# Designing a minibinder for a calponin-homology domain protein

The target is a calponin-homology (CH) domain-containing protein from Acari.

Target sequence: MPLNVAEAKAMLLRWAKAKTQEYDNVNIENFSSSWNDGLAFCALIHHHLPDAFDYATLDPANKKENFDLAFITAEQRLGVTPLLATEDMLLTDKPDWKCVFTYVQSLYHKLIAIEPK

Starting binder: DRAERRVQRALREAARKARRERRRGRRRGRSTSRFFERLVELVDDIFDELFELYGESLVEPFEELAR

Predicted starting complex, target first:
């Protein structure tokens, strides 16, 4: 039987947390506030594409730069549609979880294809 | 593969529609938090289709990781 939304949400969250656990300033616990400075997206992408940018230079205070870097890198390197707009993410500390989940799910689909088994 | 292209096309269309509606809302003076709410509505429209298209690809890797 197919996963329900709650099961898929929990499993994707576990995957994202596992892939970013060694990254400074990232603690993924939900699909809303955990993503509100852009670093979670950056860390998730950098874990899979370590040559794409230098994570150590990123700062949680530079939210616009972080979002732009993540969304542009994901589109250019992985073909991930930029569903989320930086300007929307900057206007709230608690983005809607369905929008974030949908984007991370699409990111997952591209990233899992390049993960070592 | 064909399912992946359909999903990406649907996501691009939703993103474009949300951007157009944000521009219309700004001209009417609405807050941008309402624009995010509109994106939620558009995502809800395709959410079940995404699960149907992604279902096989999501289920198999998650089950392997869970083991």
């Amino acid at each position: 039987m197919p996963l329900n939304v709650a099961e898929a949400k929990a499993m994707l969250l576990r995957w994202a947390k596992a892939k970013t656990q060694e990254y400074d300033n990232v603690n993924i616990e939900n699909f809303s506030s955990s993503w509100n400075d852009g670093l979670a997206f950056c860390a998730l992408i950098h874990h899979h594409l370590p040559d794409a940018f230098d994570y150590a230079t990123l700062d949680p205070a530079n939210k616009k730069e972080n979002f732009d870097l993540a969304f542009i890198t994901a589109e250019q390197r992985l073909g991930v549609t930029p569903l989320l707009a930086t300007e929307d993410m900057l206007l709230t500390d608690k983005p809607d979880w369905k929008c974030v989940f949908t984007y991370v799910q699409s990111l997952y689909h591209k990233l899992i294809a390049i993960e070592p088994k | 593969d064909r399912a992946e292209r359909r999903v990406q096309r649907a996501l691009r269309e939703a993103a474009r529609k949300a951007r157009r509606e944000r521009r219309r809302g700004r001209r009417r003076g609405r807050s941008t938090s309402r624009f995010f709410e509109r994106l939620v509505e558009l995502v809800d429209d395709i959410f079940d289709e995404l699960f149907e298209l992604y279902g096989e690809s999501l289920v198999e890797p998650f089950e392997e990781l869970a083991r």

All structures and binding effects here are computed, and would need experiments to confirm them.

## Gln8Glu, Phe51Met and Leu53Arg

Would this design be preferred over its parent, the starting binder, for engaging the target? No; neither is predicted to bind better.

Binder Gln8 hydrogen-bonds to target Thr81, which Glu8 only grazes. Met51 keeps Phe51's packing against target Val5, Ala8 and Phe101, though not Asn4, suggesting that a flexible hydrophobic chain can replace the ring. Position 53 makes no lasting contact either way. The parent is kept.

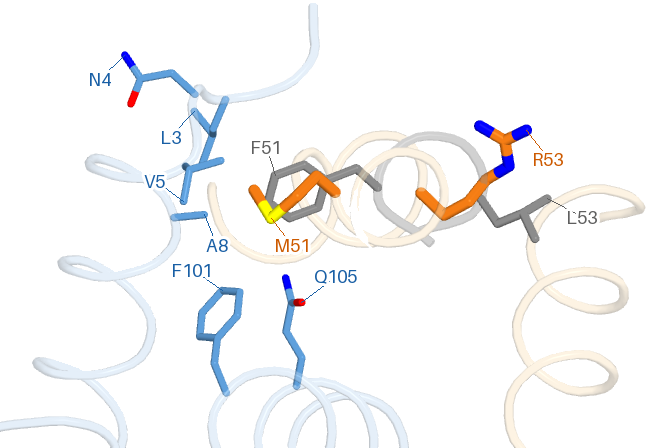
Phe51Met and Leu53Arg with target Val5, Ala8 and Phe101, showing old side chains in gray, new ones in orange and target residues in blue. Only one of the repeated predictions is pictured each time, with dashes for its possible hydrogen bonds; a bond that most other predictions lack is treated as absent in the text.

## Arg12Trp, Val43Tyr and Pro61Ile

Do these mutations damage binding? They do; predicted binding suffers.

In the parent, Arg12 rests on target Thr81, Val43 grazes the target around Cys99, and Pro61 brushes target Tyr108 and Ile112. The mutant cannot be placed reliably. Tyrosine may crowd the space that valine occupied, but the cause is unresolved.

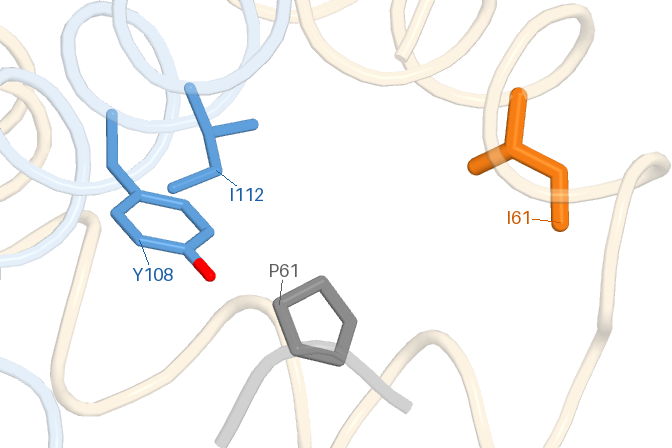
Pro61Ile, laid onto the parent's pose, beside target Tyr108 and Ile112.

## Leu39Met, Phe47Asp and Leu50Phe

Compared with the parent, has binding improved? No, predicted binding has declined sharply.

The parent's Leu39 lies against target Cys99, its Phe47 covers target Val5 and Phe101, and its Leu50 just reaches target Thr102. No dependable complex emerges for the mutant. A likely contributor is Asp47, which brings a charge to a hydrophobic patch.

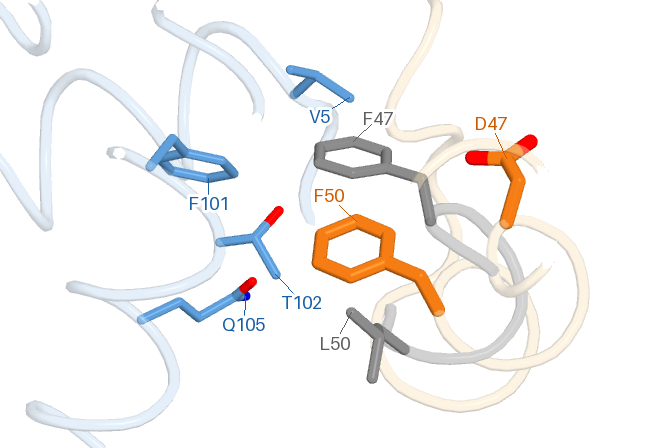
Phe47Asp and Leu50Phe with target Val5, Phe101 and Thr102.

## Gln8Arg, Ala15Arg and Phe51Arg

Is binding lost with these arginines? Yes, modelled binding falls steeply.

Before mutation, binder Gln8 bonds to target Thr81, Ala15 fits against target Leu83, and Phe51 covers the target's Val5 and Phe101 patch. The new binding mode is uncertain, but long, charged side chains plausibly suit the nonpolar sites poorly.

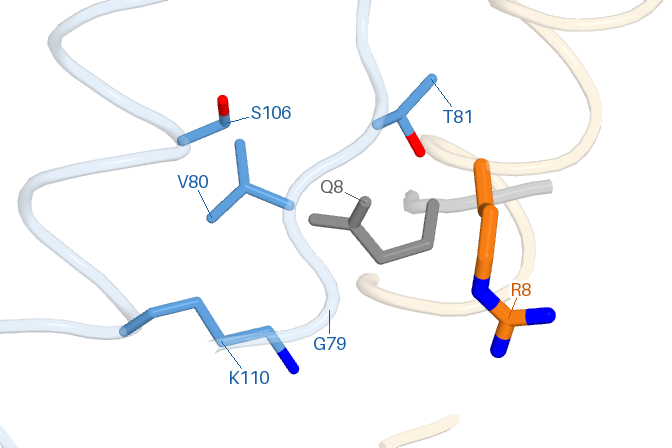
Gln8Arg, laid onto the parent's pose, near target Thr81, Ser106 and Lys110.

## Val7Tyr, Phe36His and Phe51Met

Does this combination strengthen, weaken or preserve binding? It strengthens it, by the computed estimate.

Val7, on the binder's first helix, has no stable partner. The longer Tyr7 packs against target Gln105, Ser106 and His109, and hydrogen-bonds to Gln105 and the Ser106 backbone. His36 gives up Phe36's broad packing around target Pro95 and Asp96, while Met51 still covers target Val5 and Phe101. Tyrosine's ring and hydroxyl offer a plausible explanation, though no mutation is isolated. This design becomes the parent.

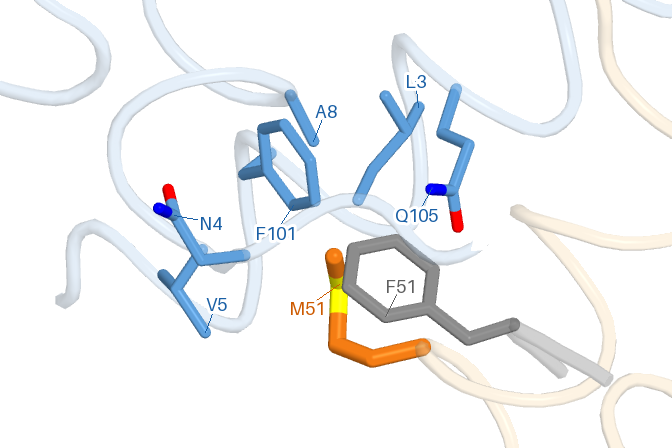
Phe51Met with target Val5, Ala8 and Phe101.

## Tyr7Leu, His36Phe and Pro61Phe

Would this design be preferred over the new parent? No, the parent is predicted to bind far better.

The mutant has no trustworthy pose. Leucine cannot supply binder Tyr7's side-chain hydrogen bonds, and Phe61 adds bulk where proline meets target Tyr108 and Ile112. Either seems a likelier cause than Phe36, which the starting binder accommodates.

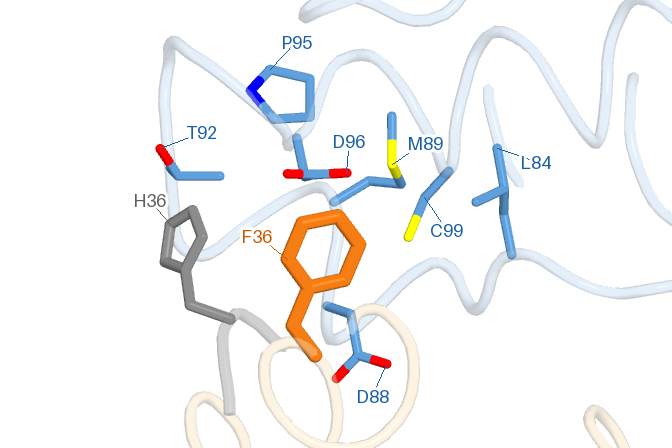
His36Phe with target Asp88, Pro95 and Asp96.

## Ala14Val, Arg26Tyr and Leu39Arg

Is this set harmful to binding? It is; modelled binding suffers.

Binder Val14 gains packing on target Leu83, but Tyr26 loses the salt bridge to target Glu87. Arg39 exchanges leucine's packing on target Leu83 and Cys99 for a hydrogen bond to the Leu83 backbone and a salt bridge with target Asp88. These polar contacts may not repay the cost of taking arginine out of water.

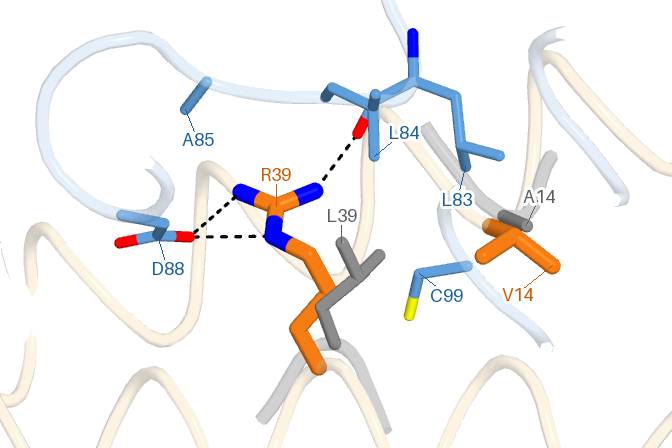
Leu39Arg and Ala14Val with target Leu83, Asp88 and Cys99.

## Leu39Tyr, Val59Asn and Glu64Gly

Does this version improve on the parent? No, expected binding is much weaker.

Binder Tyr39 keeps leucine's partners and adds target Leu84 and a hydrogen bond to the target's Leu83 backbone. However, Asn59 loses a light contact with target Tyr108, Gly64 loses the salt bridge to target Lys117, and binder Tyr7 lets go of target Gln105. The larger ring may shift the binder, and glycine may loosen its third helix.

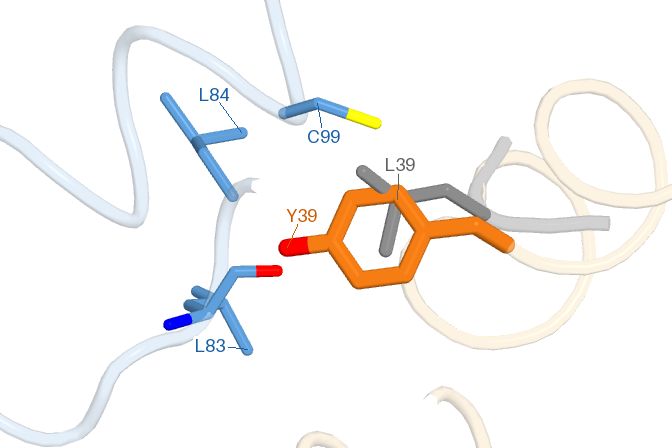
Leu39Tyr with target Leu83, Leu84 and Cys99.

## Arg19Ile, Phe35Ser and Phe47His

Is any binding lost here? Yes, it is predicted to decline.

Binder Ile19 settles onto target Pro82, while Ser35 loses a faint contact with target Asp88. His47 retains target Trp97, Lys98 and Phe101 but not Val5, so a smaller, more polar ring may fill this site less well. Elsewhere, binder Glu4 loses target His109, and binder Arg22 its salt bridge to target Glu87.

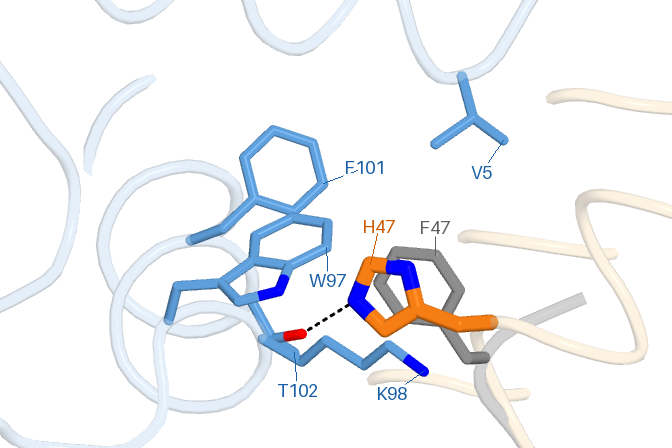
Phe47His with target Val5, Trp97, Lys98 and Phe101.

## Arg22Ile, Val43Met and Phe47Glu

Is binding strengthened, weakened or preserved? Greatly weakened, by this prediction.

The parent's Arg22 pairs with target Glu87 and Asp88, and its Val43 sits against target Lys98 and Cys99. Isoleucine cannot form those salt bridges, and Glu47 puts a carboxylate at Phe47's largely hydrophobic site. This echoes Asp47, although without a reliable structure the explanation remains an inference.

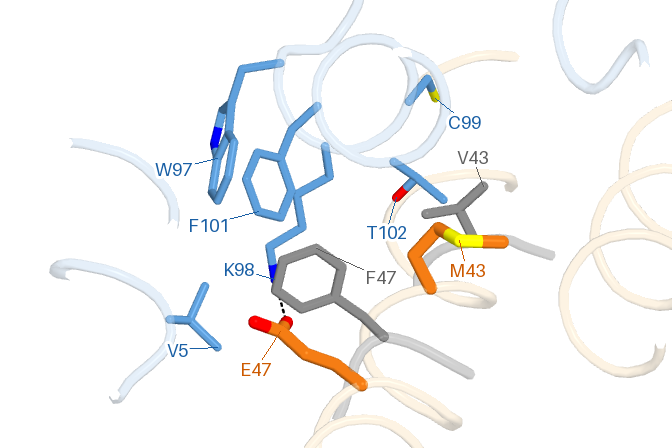
Phe47Glu and Val43Met with target Val5, Trp97, Lys98, Cys99 and Phe101.

## Ala14Arg, Val40Arg and Leu58Phe

Would this design be favored over the parent? No, the parent's predicted binding is far stronger.

In the parent, Ala14 skims target Leu83, Val40 meets target Asp96, and the loop residue Leu58 lies on target Tyr108 and His109. Every replacement is larger, so crowding is possible, but the mutant's placement is too uncertain to show it.

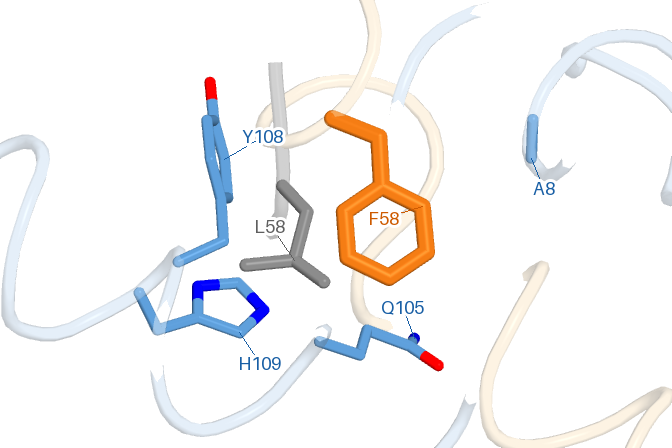
Leu58Phe with target Gln105, Tyr108 and His109.

## Arg26Gly, Asp44Gly and Glu60Leu

Do these changes damage binding? They do; computed binding suffers badly.

Gly26 loses the salt bridge to target Glu87, and Gly44 the one to target Lys98. Leu60 only brushes target Tyr108, where Glu60 packs and makes a backbone hydrogen bond. Glycine also tends to destabilize helices, so the cost may lie in the binder's fold as much as in any particular contact.

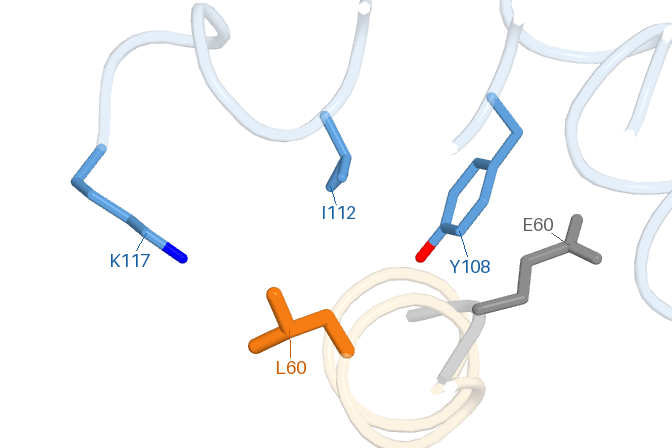
Glu60Leu near target Tyr108, Ile112 and Lys117, with the parent laid onto the new pose.

## Tyr7Glu, Ala14Ser and Phe47Tyr

Has binding improved relative to the parent? No, it is predicted to drop a long way.

No convincing pose is found. Glu7 removes the binder ring that spans target Gln105, Ser106 and His109, Ser14 adds polarity beside target Leu83, and Tyr47 may bury a hydroxyl near target Phe101. Any of these could contribute.

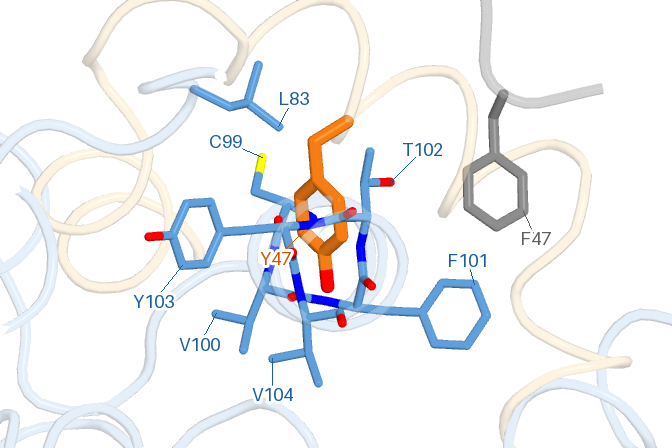
Phe47Tyr, laid onto the parent's pose, near target Cys99, Phe101 and Thr102.

## Thr32Pro, Phe35Leu and Tyr54Gln

Is binding lost with these mutations? No, a large gain is predicted.

All lie on the binder's second helix. Pro32, like threonine, hardly reaches target Leu91, but Leu35 packs against it, whereas Phe35 only skims target Asp88. Gln54 gives up tyrosine's contact with target Ala8, keeps target Gln105 and hydrogen-bonds to target His109. Binder His36 now also packs on target Pro95 and Asp96 and bonds to the latter's backbone. Together, the mutations appear to seat the helix better at both ends. This design becomes the parent.

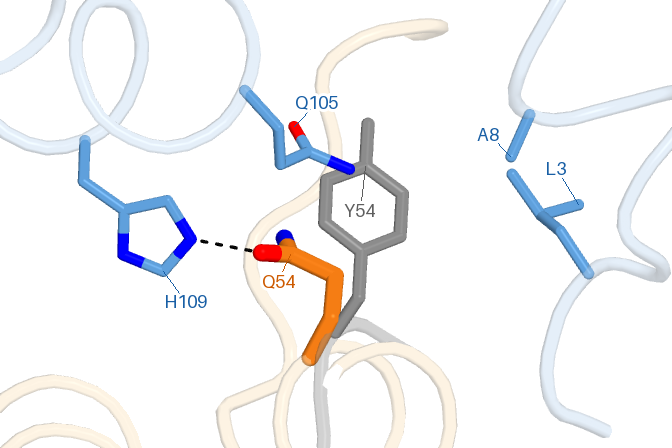
Tyr54Gln with target Ala8, Gln105 and His109.

## His36Phe, Val43His and Phe62Tyr

Will this set strengthen, weaken or preserve binding? It weakens it greatly, as modelled.

Binder Phe36 packs on target Leu91 and Thr92 but lacks histidine's bond to the target's Asp96 backbone. His43 trades target Lys98 for Leu83, and Tyr62 leaves target Met11 while bonding to target Gln105. Binder Gln54 loses its hydrogen bond to target His109, suggesting that the new contacts come at the expense of the parent's fit.

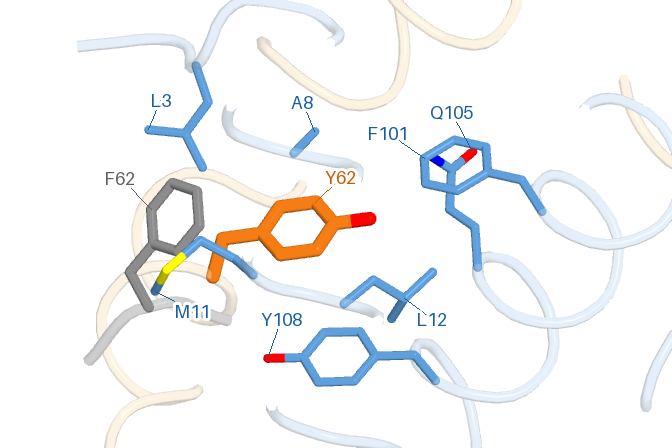
Phe62Tyr with target Leu3, Met11, Gln105 and Tyr108.

## Asp44Ala, Ile46Val and Leu65His

Would this design be preferred for engaging the target? No; it and the parent are predicted to bind about equally.

Binder Ala44 loses the salt bridge to target Lys98, and position 46 stays out of contact. His65 exchanges leucine's packing on target Trp15 for target Ile112 and hydrogen bonds with target Lys19 and Glu115. The salt bridge is perhaps dispensable, or offset by these gains. The parent is kept.

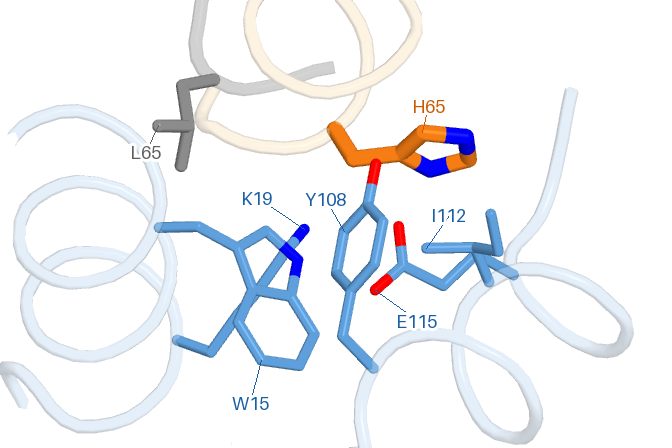
Leu65His near target Trp15, Lys19, Ile112 and Glu115, with the parent laid onto the new pose.

## Val40Ala, Glu56Pro and Pro61Ser

Does this combination harm binding? It does; predicted binding suffers severely.

The direct contacts explain little: binder Ala40 still meets target Asp96, Ser61 still meets target Tyr108, and position 56 has no steady partner. Proline may distort the end of the second helix. Farther away, binder Leu35 loses its packing on target Leu91.

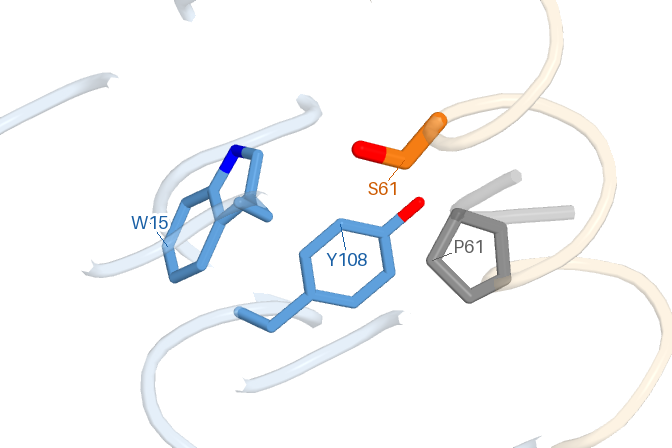
Pro61Ser with target Trp15 and Tyr108.

## Gln8Glu, Ala18Phe and Phe62Leu

Does this version bind better than the parent? No, computed binding has declined.

Binder Glu8 gains a salt bridge with target Lys110, Phe18 gains packing on target Leu83, and Leu62 keeps target Leu3 and Met11. Yet binder Glu4 loses its hydrogen bond to target His109, and binder Leu39 leaves target Cys99. Those losses may outweigh the gains, and the parent stands.

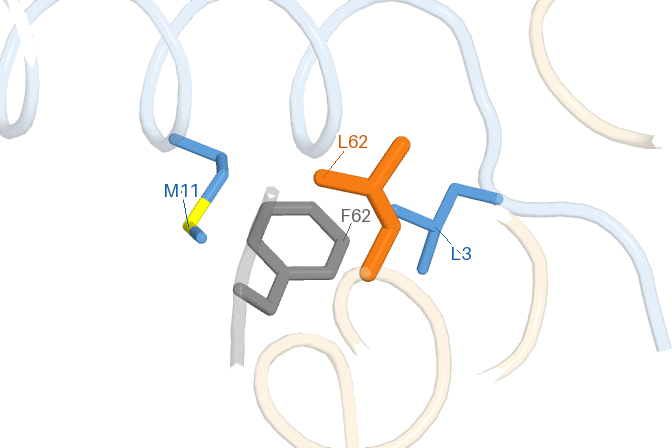
Phe62Leu near target Leu3 and Met11, with the parent laid onto the new pose.

## What the target favors

The best design carries Val7Tyr, Thr32Pro, Phe35Leu, Phe36His, Phe51Met and Tyr54Gln, and is predicted to bind far better than the start.

Final binder: DRAERRYQRALREAARKARRERRRGRRRGRSPSRLHERLVELVDDIFDELMELQGESLVEPFEELAR

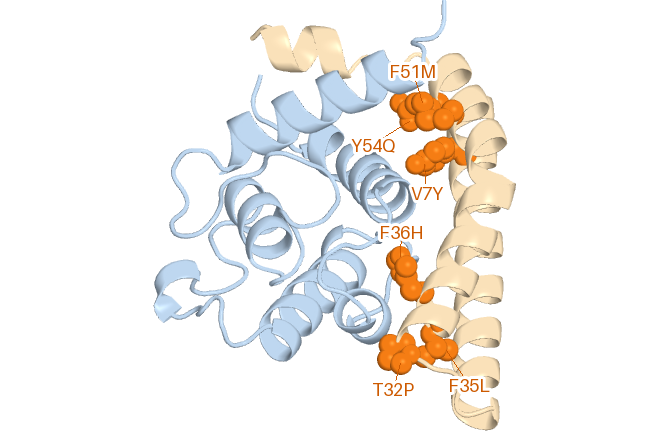
The final complex, with the target pale blue, the binder pale orange and side chains that differ from the start as orange spheres.

Because the mutations come in groups, preferences at single positions are inferred. The predictions favor a hydrophobic face on the binder's second helix: Leu35 on target Leu91, Leu39 and Val43 around target Cys99, and Phe47 and Met51 over target Val5 and Phe101. On the third helix, they favor keeping Pro61 against target Tyr108 and Phe62 against target Leu3 and Met11.

Around this core, they favor side chains that can both pack and hydrogen-bond: binder Tyr7 and Gln54 at target Gln105 and His109, and binder His36 at target Asp96. Binder Arg22 and Arg26 complement the target's acidic Asp88 and Glu87.

The predictions argue against charge at binder positions 39, 47 and 51, larger residues at 43, and glycine within the helices. New contacts alone are a poor guide, since several designs gain them while losing established ones and are predicted to bind worse.